Biochemist: The target is a DUF3892 domain-containing protein from Microbacteriaceae, with the sequence: MADYAVTGVTKDDDGDIVEVCGPWGKVSLVTAVQLLRIGSTFYVPLKNNRRADITEVRGTNRPYLRTNWDGTTKNNLEELDPC

The starting nanobody, numbered sequentially along its chain, is: QVQLQESGGGLVMTGGSLRLSCAVSGRTSSVSVIAWFRQAPGKEREFVSGMILVLDETYSADSVKDRFTISRDKTKNTVYLQMNSLKPEDTAVYYCAAVVDTDDADLDDPRDYDYWGQGTQVTVSS

Structural biologist: Every structure and binding change here comes from a computational model assessing predicted interfaces, and none is measured.

Biochemist: The first trial is I52L, in the binder's CDR2. What happens?

Structural biologist: Predicted binding is about the same. Ile52 rests against the target's helical Gln34, Leu35 and Ile38. Leucine keeps the first two but loses Ile38, while binder Thr102 settles against Gln34, so the changes may balance. The starting design remains the parent.

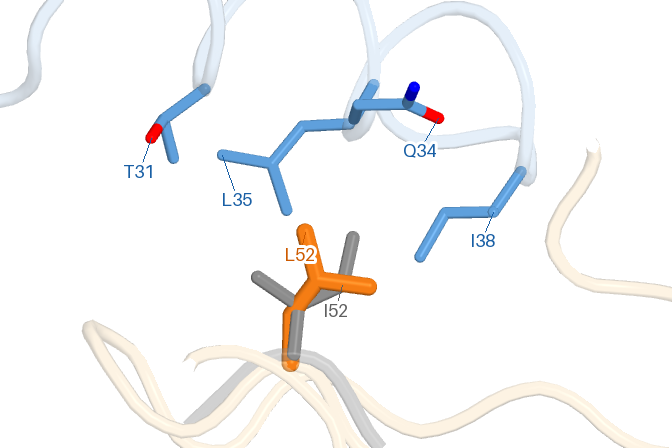
I52L beside target Thr31, Gln34, Leu35 and Ile38, with the old side chain gray, the new one orange and target residues blue. In every panel, a dashed line is a polar contact in that particular model; the discussion ignores those that don't recur across predictions.

Biochemist: And L107I, in CDR3?

Structural biologist: It is predicted to bind worse. Leu107 leans on target Gln34, and the variant has no reliable placement. Branching nearer the backbone may spoil the fit.

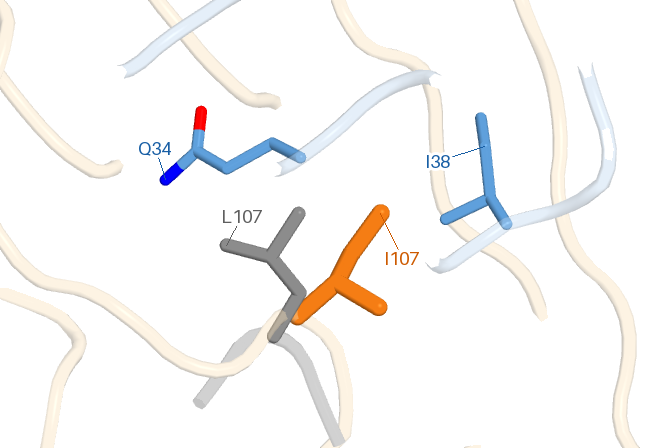
L107I overlaid on the parent's pose, near target Gln34 and Ile38.

Biochemist: What does T102Y do in the same loop?

Structural biologist: Predicted binding is weaker. Thr102 only grazes target Val30 and Gln34. With tyrosine the complex is uncertain, perhaps because the ring needs too much room.

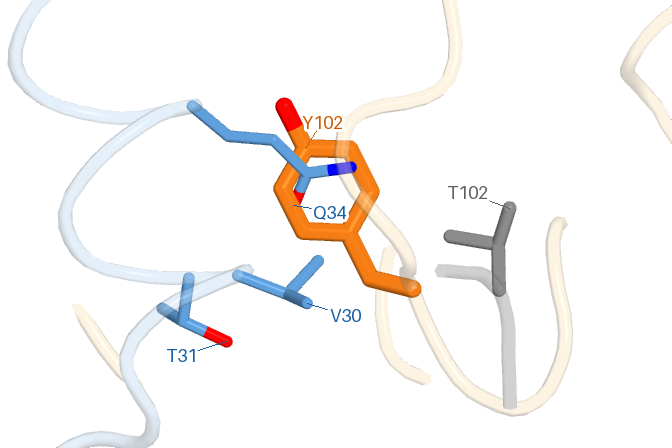
T102Y overlaid on the parent's pose, with target Val30, Thr31 and Gln34.

Biochemist: How does I52T fare?

Structural biologist: It is predicted to be deleterious, and no dependable pose emerges. Threonine is smaller and more polar than isoleucine or leucine, so it probably covers target Leu35 and its neighbors less well.

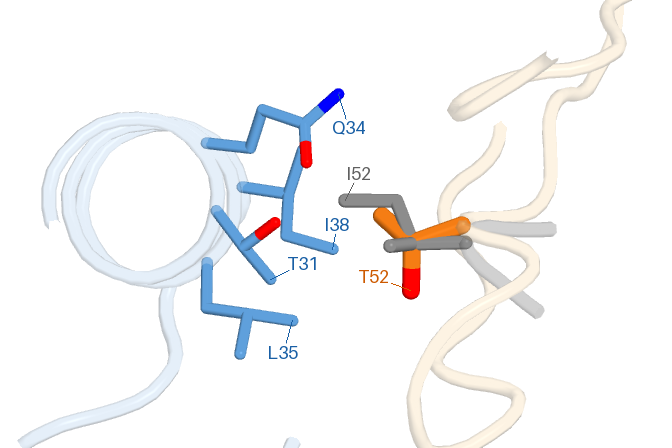
I52T with target Thr31, Gln34, Leu35 and Ile38.

Biochemist: What about Y59D, also in CDR2?

Structural biologist: That variant is predicted to bind worse. Tyr59 lies against target Ile38, and aspartate would replace a broad ring with a small charged group beside a hydrophobic residue. That is an inference, as its placement is unsure.

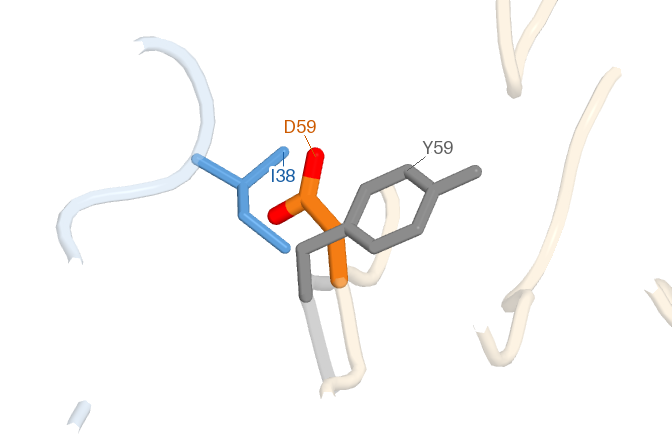
Y59D next to target Ile38.

Biochemist: And reversing a CDR2 charge with E57K?

Structural biologist: Predicted binding is far weaker. Glu57 hydrogen bonds to target Tyr4 and Ser40 and packs against Tyr4 and Leu35. Lysine gives no trustworthy pose, and its ammonium group cannot accept hydrogen bonds as a carboxylate does.

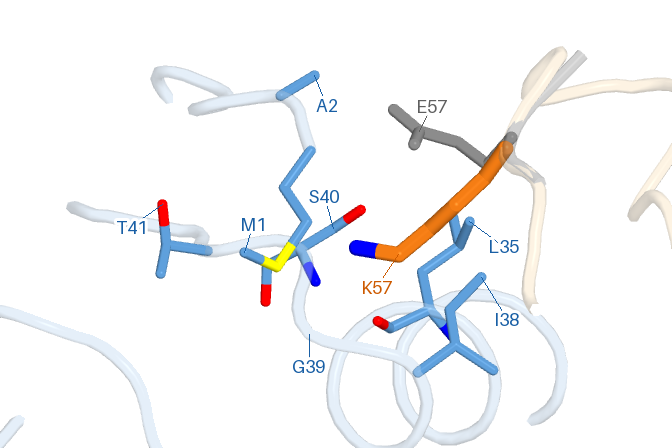
E57K overlaid on the parent's pose, among target Met1, Ala2, Leu35, Ile38, Gly39, Ser40 and Thr41.

Biochemist: What comes of I52Y?

Structural biologist: It is predicted to bind much worse, with no convincing arrangement on the target. The ring may crowd the helix that isoleucine touches. Together, the swaps here suggest a place for a medium-sized aliphatic side chain.

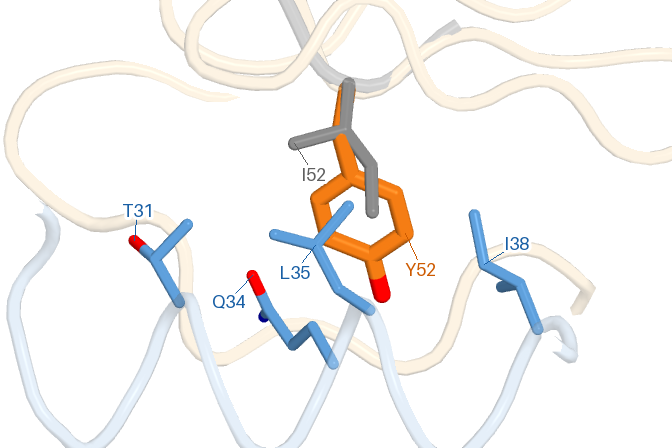
I52Y overlaid on the parent's pose, facing target Thr31, Gln34, Leu35 and Ile38.

Biochemist: How about E57D?

Structural biologist: It is predicted to bind better and becomes the parent. Asp57 keeps the hydrogen bonds to target Tyr4 and Ser40 and the Leu35 contact, adds a hydrogen bond to the Met1 backbone, and packs against Met1 and Ile38. Binder Thr58 gains a backbone-to-backbone hydrogen bond with Met1, and binder Thr102 meets target Gln34. The shorter acid seems to let CDR2 nestle against the start of the target chain.

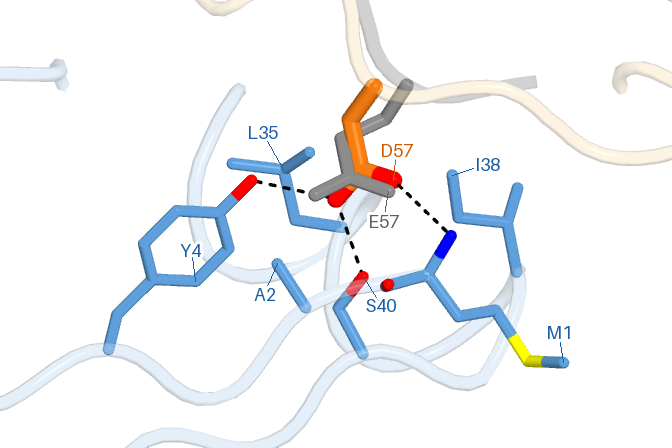
E57D among target Met1, Ala2, Tyr4, Leu35, Ile38 and Ser40.

Biochemist: What does S32F do in CDR1?

Structural biologist: The swap is predicted to be strongly deleterious. Ser32 has no consistent target contact to lose, and the variant cannot be placed with confidence. Phenylalanine might disturb neighboring loops, but the contacts don't settle it.

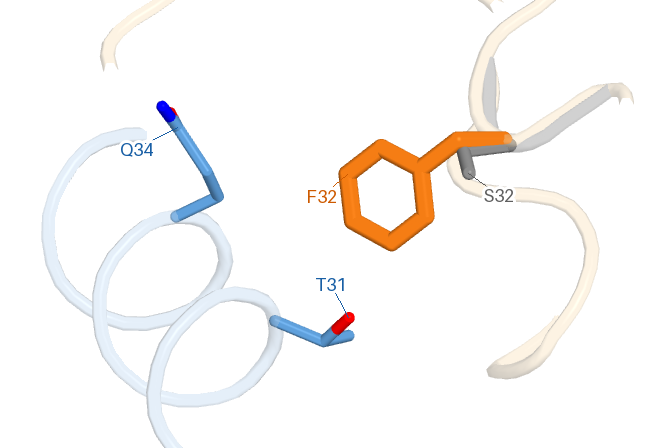
S32F overlaid on the parent's pose, near target Thr31 and Gln34.

Biochemist: And D103E, in CDR3?

Structural biologist: Predicted binding is far stronger, so this is the new parent. Asp103 just brushes target Val30, whereas Glu103 packs against it. The extra methylene plausibly adds reach and nonpolar surface, though that hardly explains so large a gain.

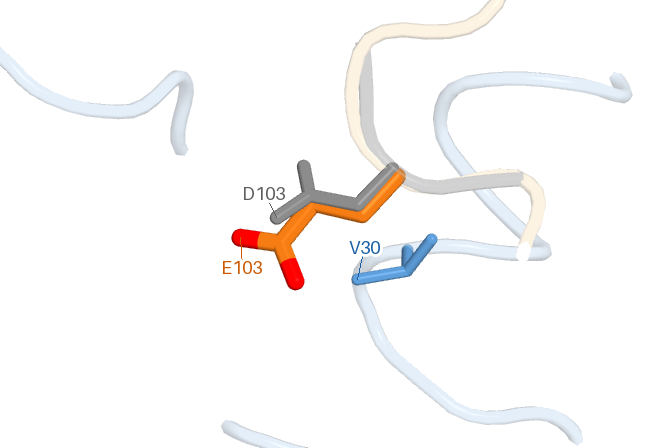
D103E beside target Val30.

Biochemist: What happens with D57A?

Structural biologist: It is predicted to bind worse. Alanine loses the hydrogen bonds to target Met1, Tyr4 and Ser40 and only skims Tyr4, Leu35 and Ile38. Binder Thr58 also loses its bond to Met1, so shortness alone seems insufficient without the carboxylate.

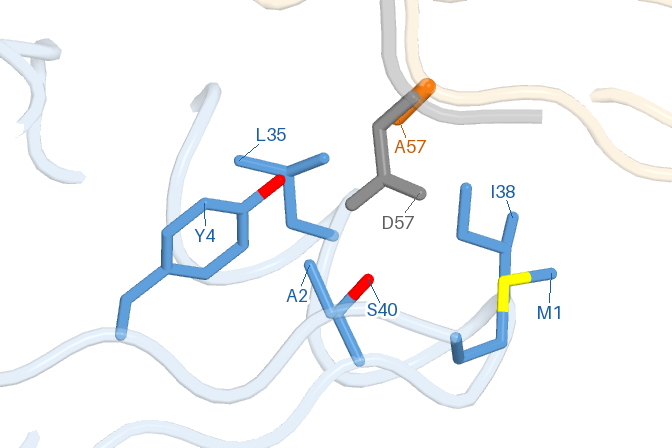
D57A with target Met1, Ala2, Tyr4, Leu35, Ile38 and Ser40.

Biochemist: How does L55I, in CDR2, compare with the parent?

Structural biologist: Predicted binding is much weaker. Leu55 sits on a largely hydrophobic patch formed by target Tyr4, Trp24 and Val27. Isoleucine is similarly nonpolar, yet yields no reliable pose, so shape may matter.

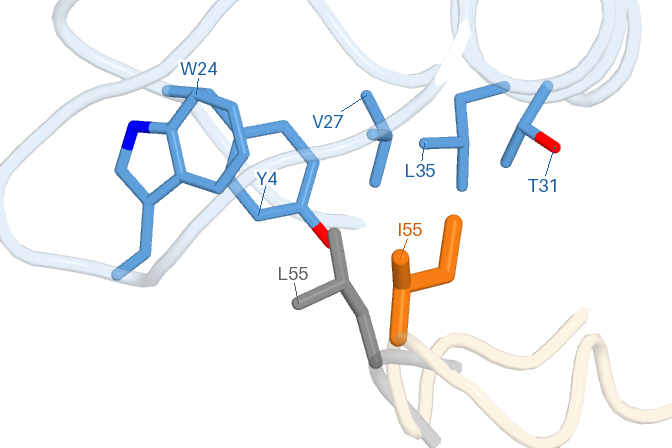
L55I overlaid on the parent's pose, with target Tyr4, Trp24, Val27, Thr31 and Leu35.

Biochemist: And L55V?

Structural biologist: It is predicted to be neutral, and the parent keeps leucine. Valine holds on to target Tyr4 and Trp24 and trades Val27 for Leu35. It branches near the backbone just as isoleucine does, so branching alone cannot explain the previous trial.

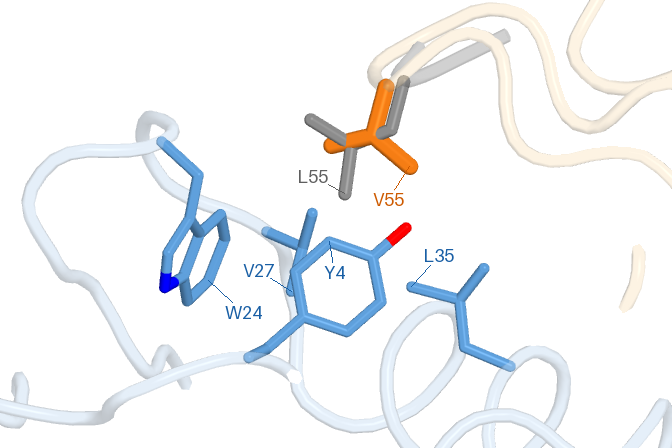
L55V against target Tyr4, Trp24, Val27 and Leu35.

Biochemist: What about T102S?

Structural biologist: The variant is predicted to bind worse. In this parent, Thr102 packs against target Gln34 and hydrogen bonds to it through the backbone. Serine keeps no stable contact, suggesting that threonine's methyl helps seat the loop.

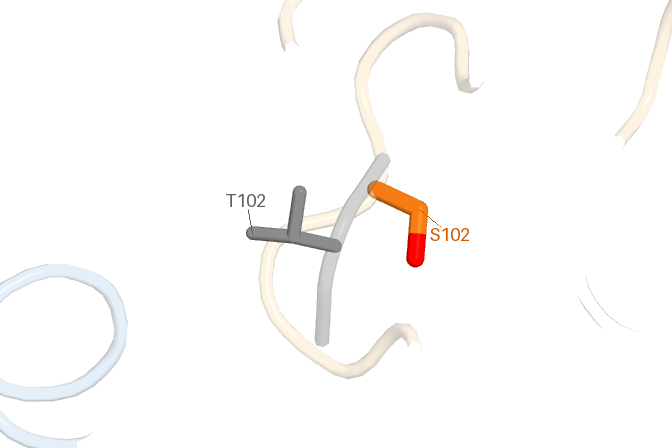
T102S with the parent overlaid on the variant's pose and no target residue near enough to draw.

Biochemist: What does D57E do to the present parent?

Structural biologist: Predicted binding is weaker. Glutamate still reaches target Tyr4, Ser40 and Leu35, but gives up Met1 and Ile38, and binder Thr58's bond to Met1 goes too. The charge is unchanged, which points to length.

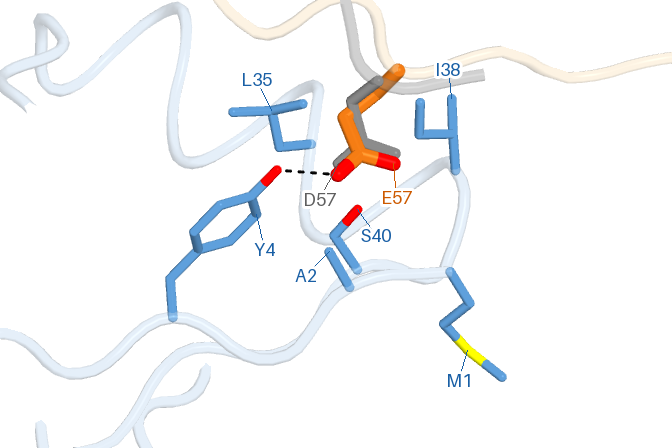
D57E among target Met1, Ala2, Tyr4, Leu35, Ile38 and Ser40.

Biochemist: And D108Y, in CDR3?

Structural biologist: It is predicted to be beneficial and is carried forward. Asp108 has no lasting target contact, while tyrosine lightly touches target Arg37 and Ile38. The ring may cover a little of the helix, but such faint contacts leave the reason open.

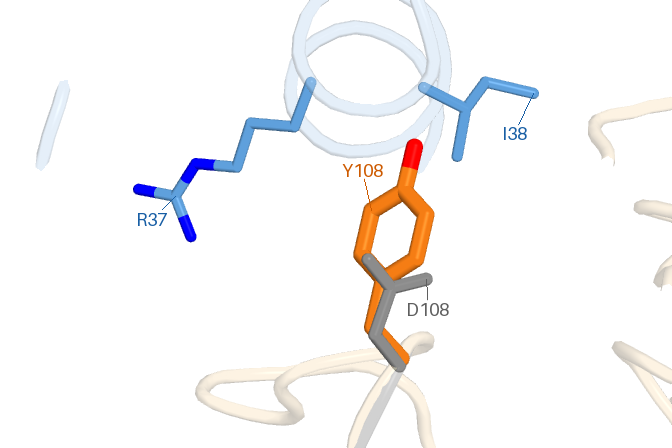
D108Y near target Arg37 and Ile38.

Biochemist: How does T102S fare with Tyr108 in place?

Structural biologist: Again it is predicted to bind worse. Serine retains the backbone hydrogen bond to target Gln34 this time, but loses the packing, and binder Ala105 loses its own backbone bond to Gln34. The methyl again appears to help position CDR3.

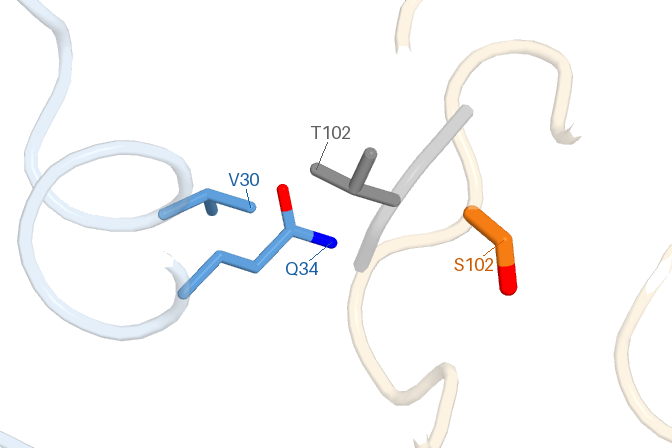
T102S beside target Val30 and Gln34.

Biochemist: Which design is best overall?

Structural biologist: The one with E57D/D103E/D108Y, which is predicted to bind far better than the start and has a confidently modelled interface. Its sequence is: QVQLQESGGGLVMTGGSLRLSCAVSGRTSSVSVIAWFRQAPGKEREFVSGMILVLDDTYSADSVKDRFTISRDKTKNTVYLQMNSLKPEDTAVYYCAAVVDTEDADLYDPRDYDYWGQGTQVTVSS

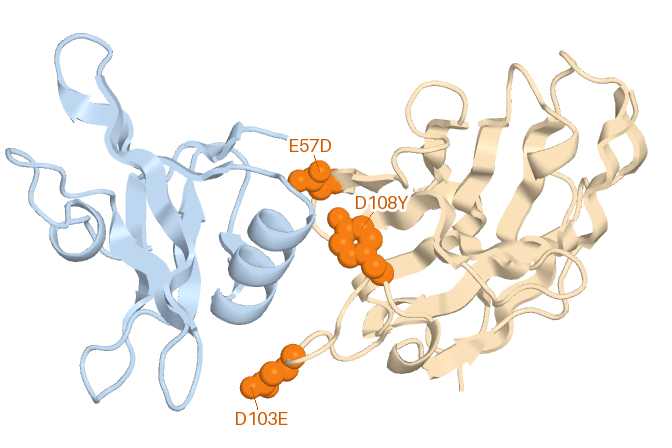
The final complex, with the target pale blue, the binder pale orange and the side chains changed from the start as orange spheres.

Biochemist: So what does this target want from a binder?

Structural biologist: The predictions favor nonpolar cover from CDR2: a medium aliphatic residue at 52 against the target's helix, Val54 on target Val27, leucine or valine at 55 on target Tyr4 and Trp24, and Tyr59 on target Ile38. At binder position 57 they favor aspartate, whose short carboxylate links target Met1, Tyr4 and Ser40, with binder Thr58 bonding to Met1 alongside.

In CDR3, they favor Thr102 and Leu107 against target Gln34, backbone hydrogen bonds to it from Thr102 and Ala105, Glu103 reaching target Val30, and tyrosine at 108. The starting design's salt bridge from Asp104 to target Arg37 is not among the final contacts.

They disfavor aromatic rings at binder positions 32, 52 and 102, threonine at 52, aspartate at 59, serine at 102, and lysine, alanine or glutamate at 57. Even leucine to isoleucine, at 55 or 107, weakens predicted binding, so similar chemistry is no guarantee of a similar fit.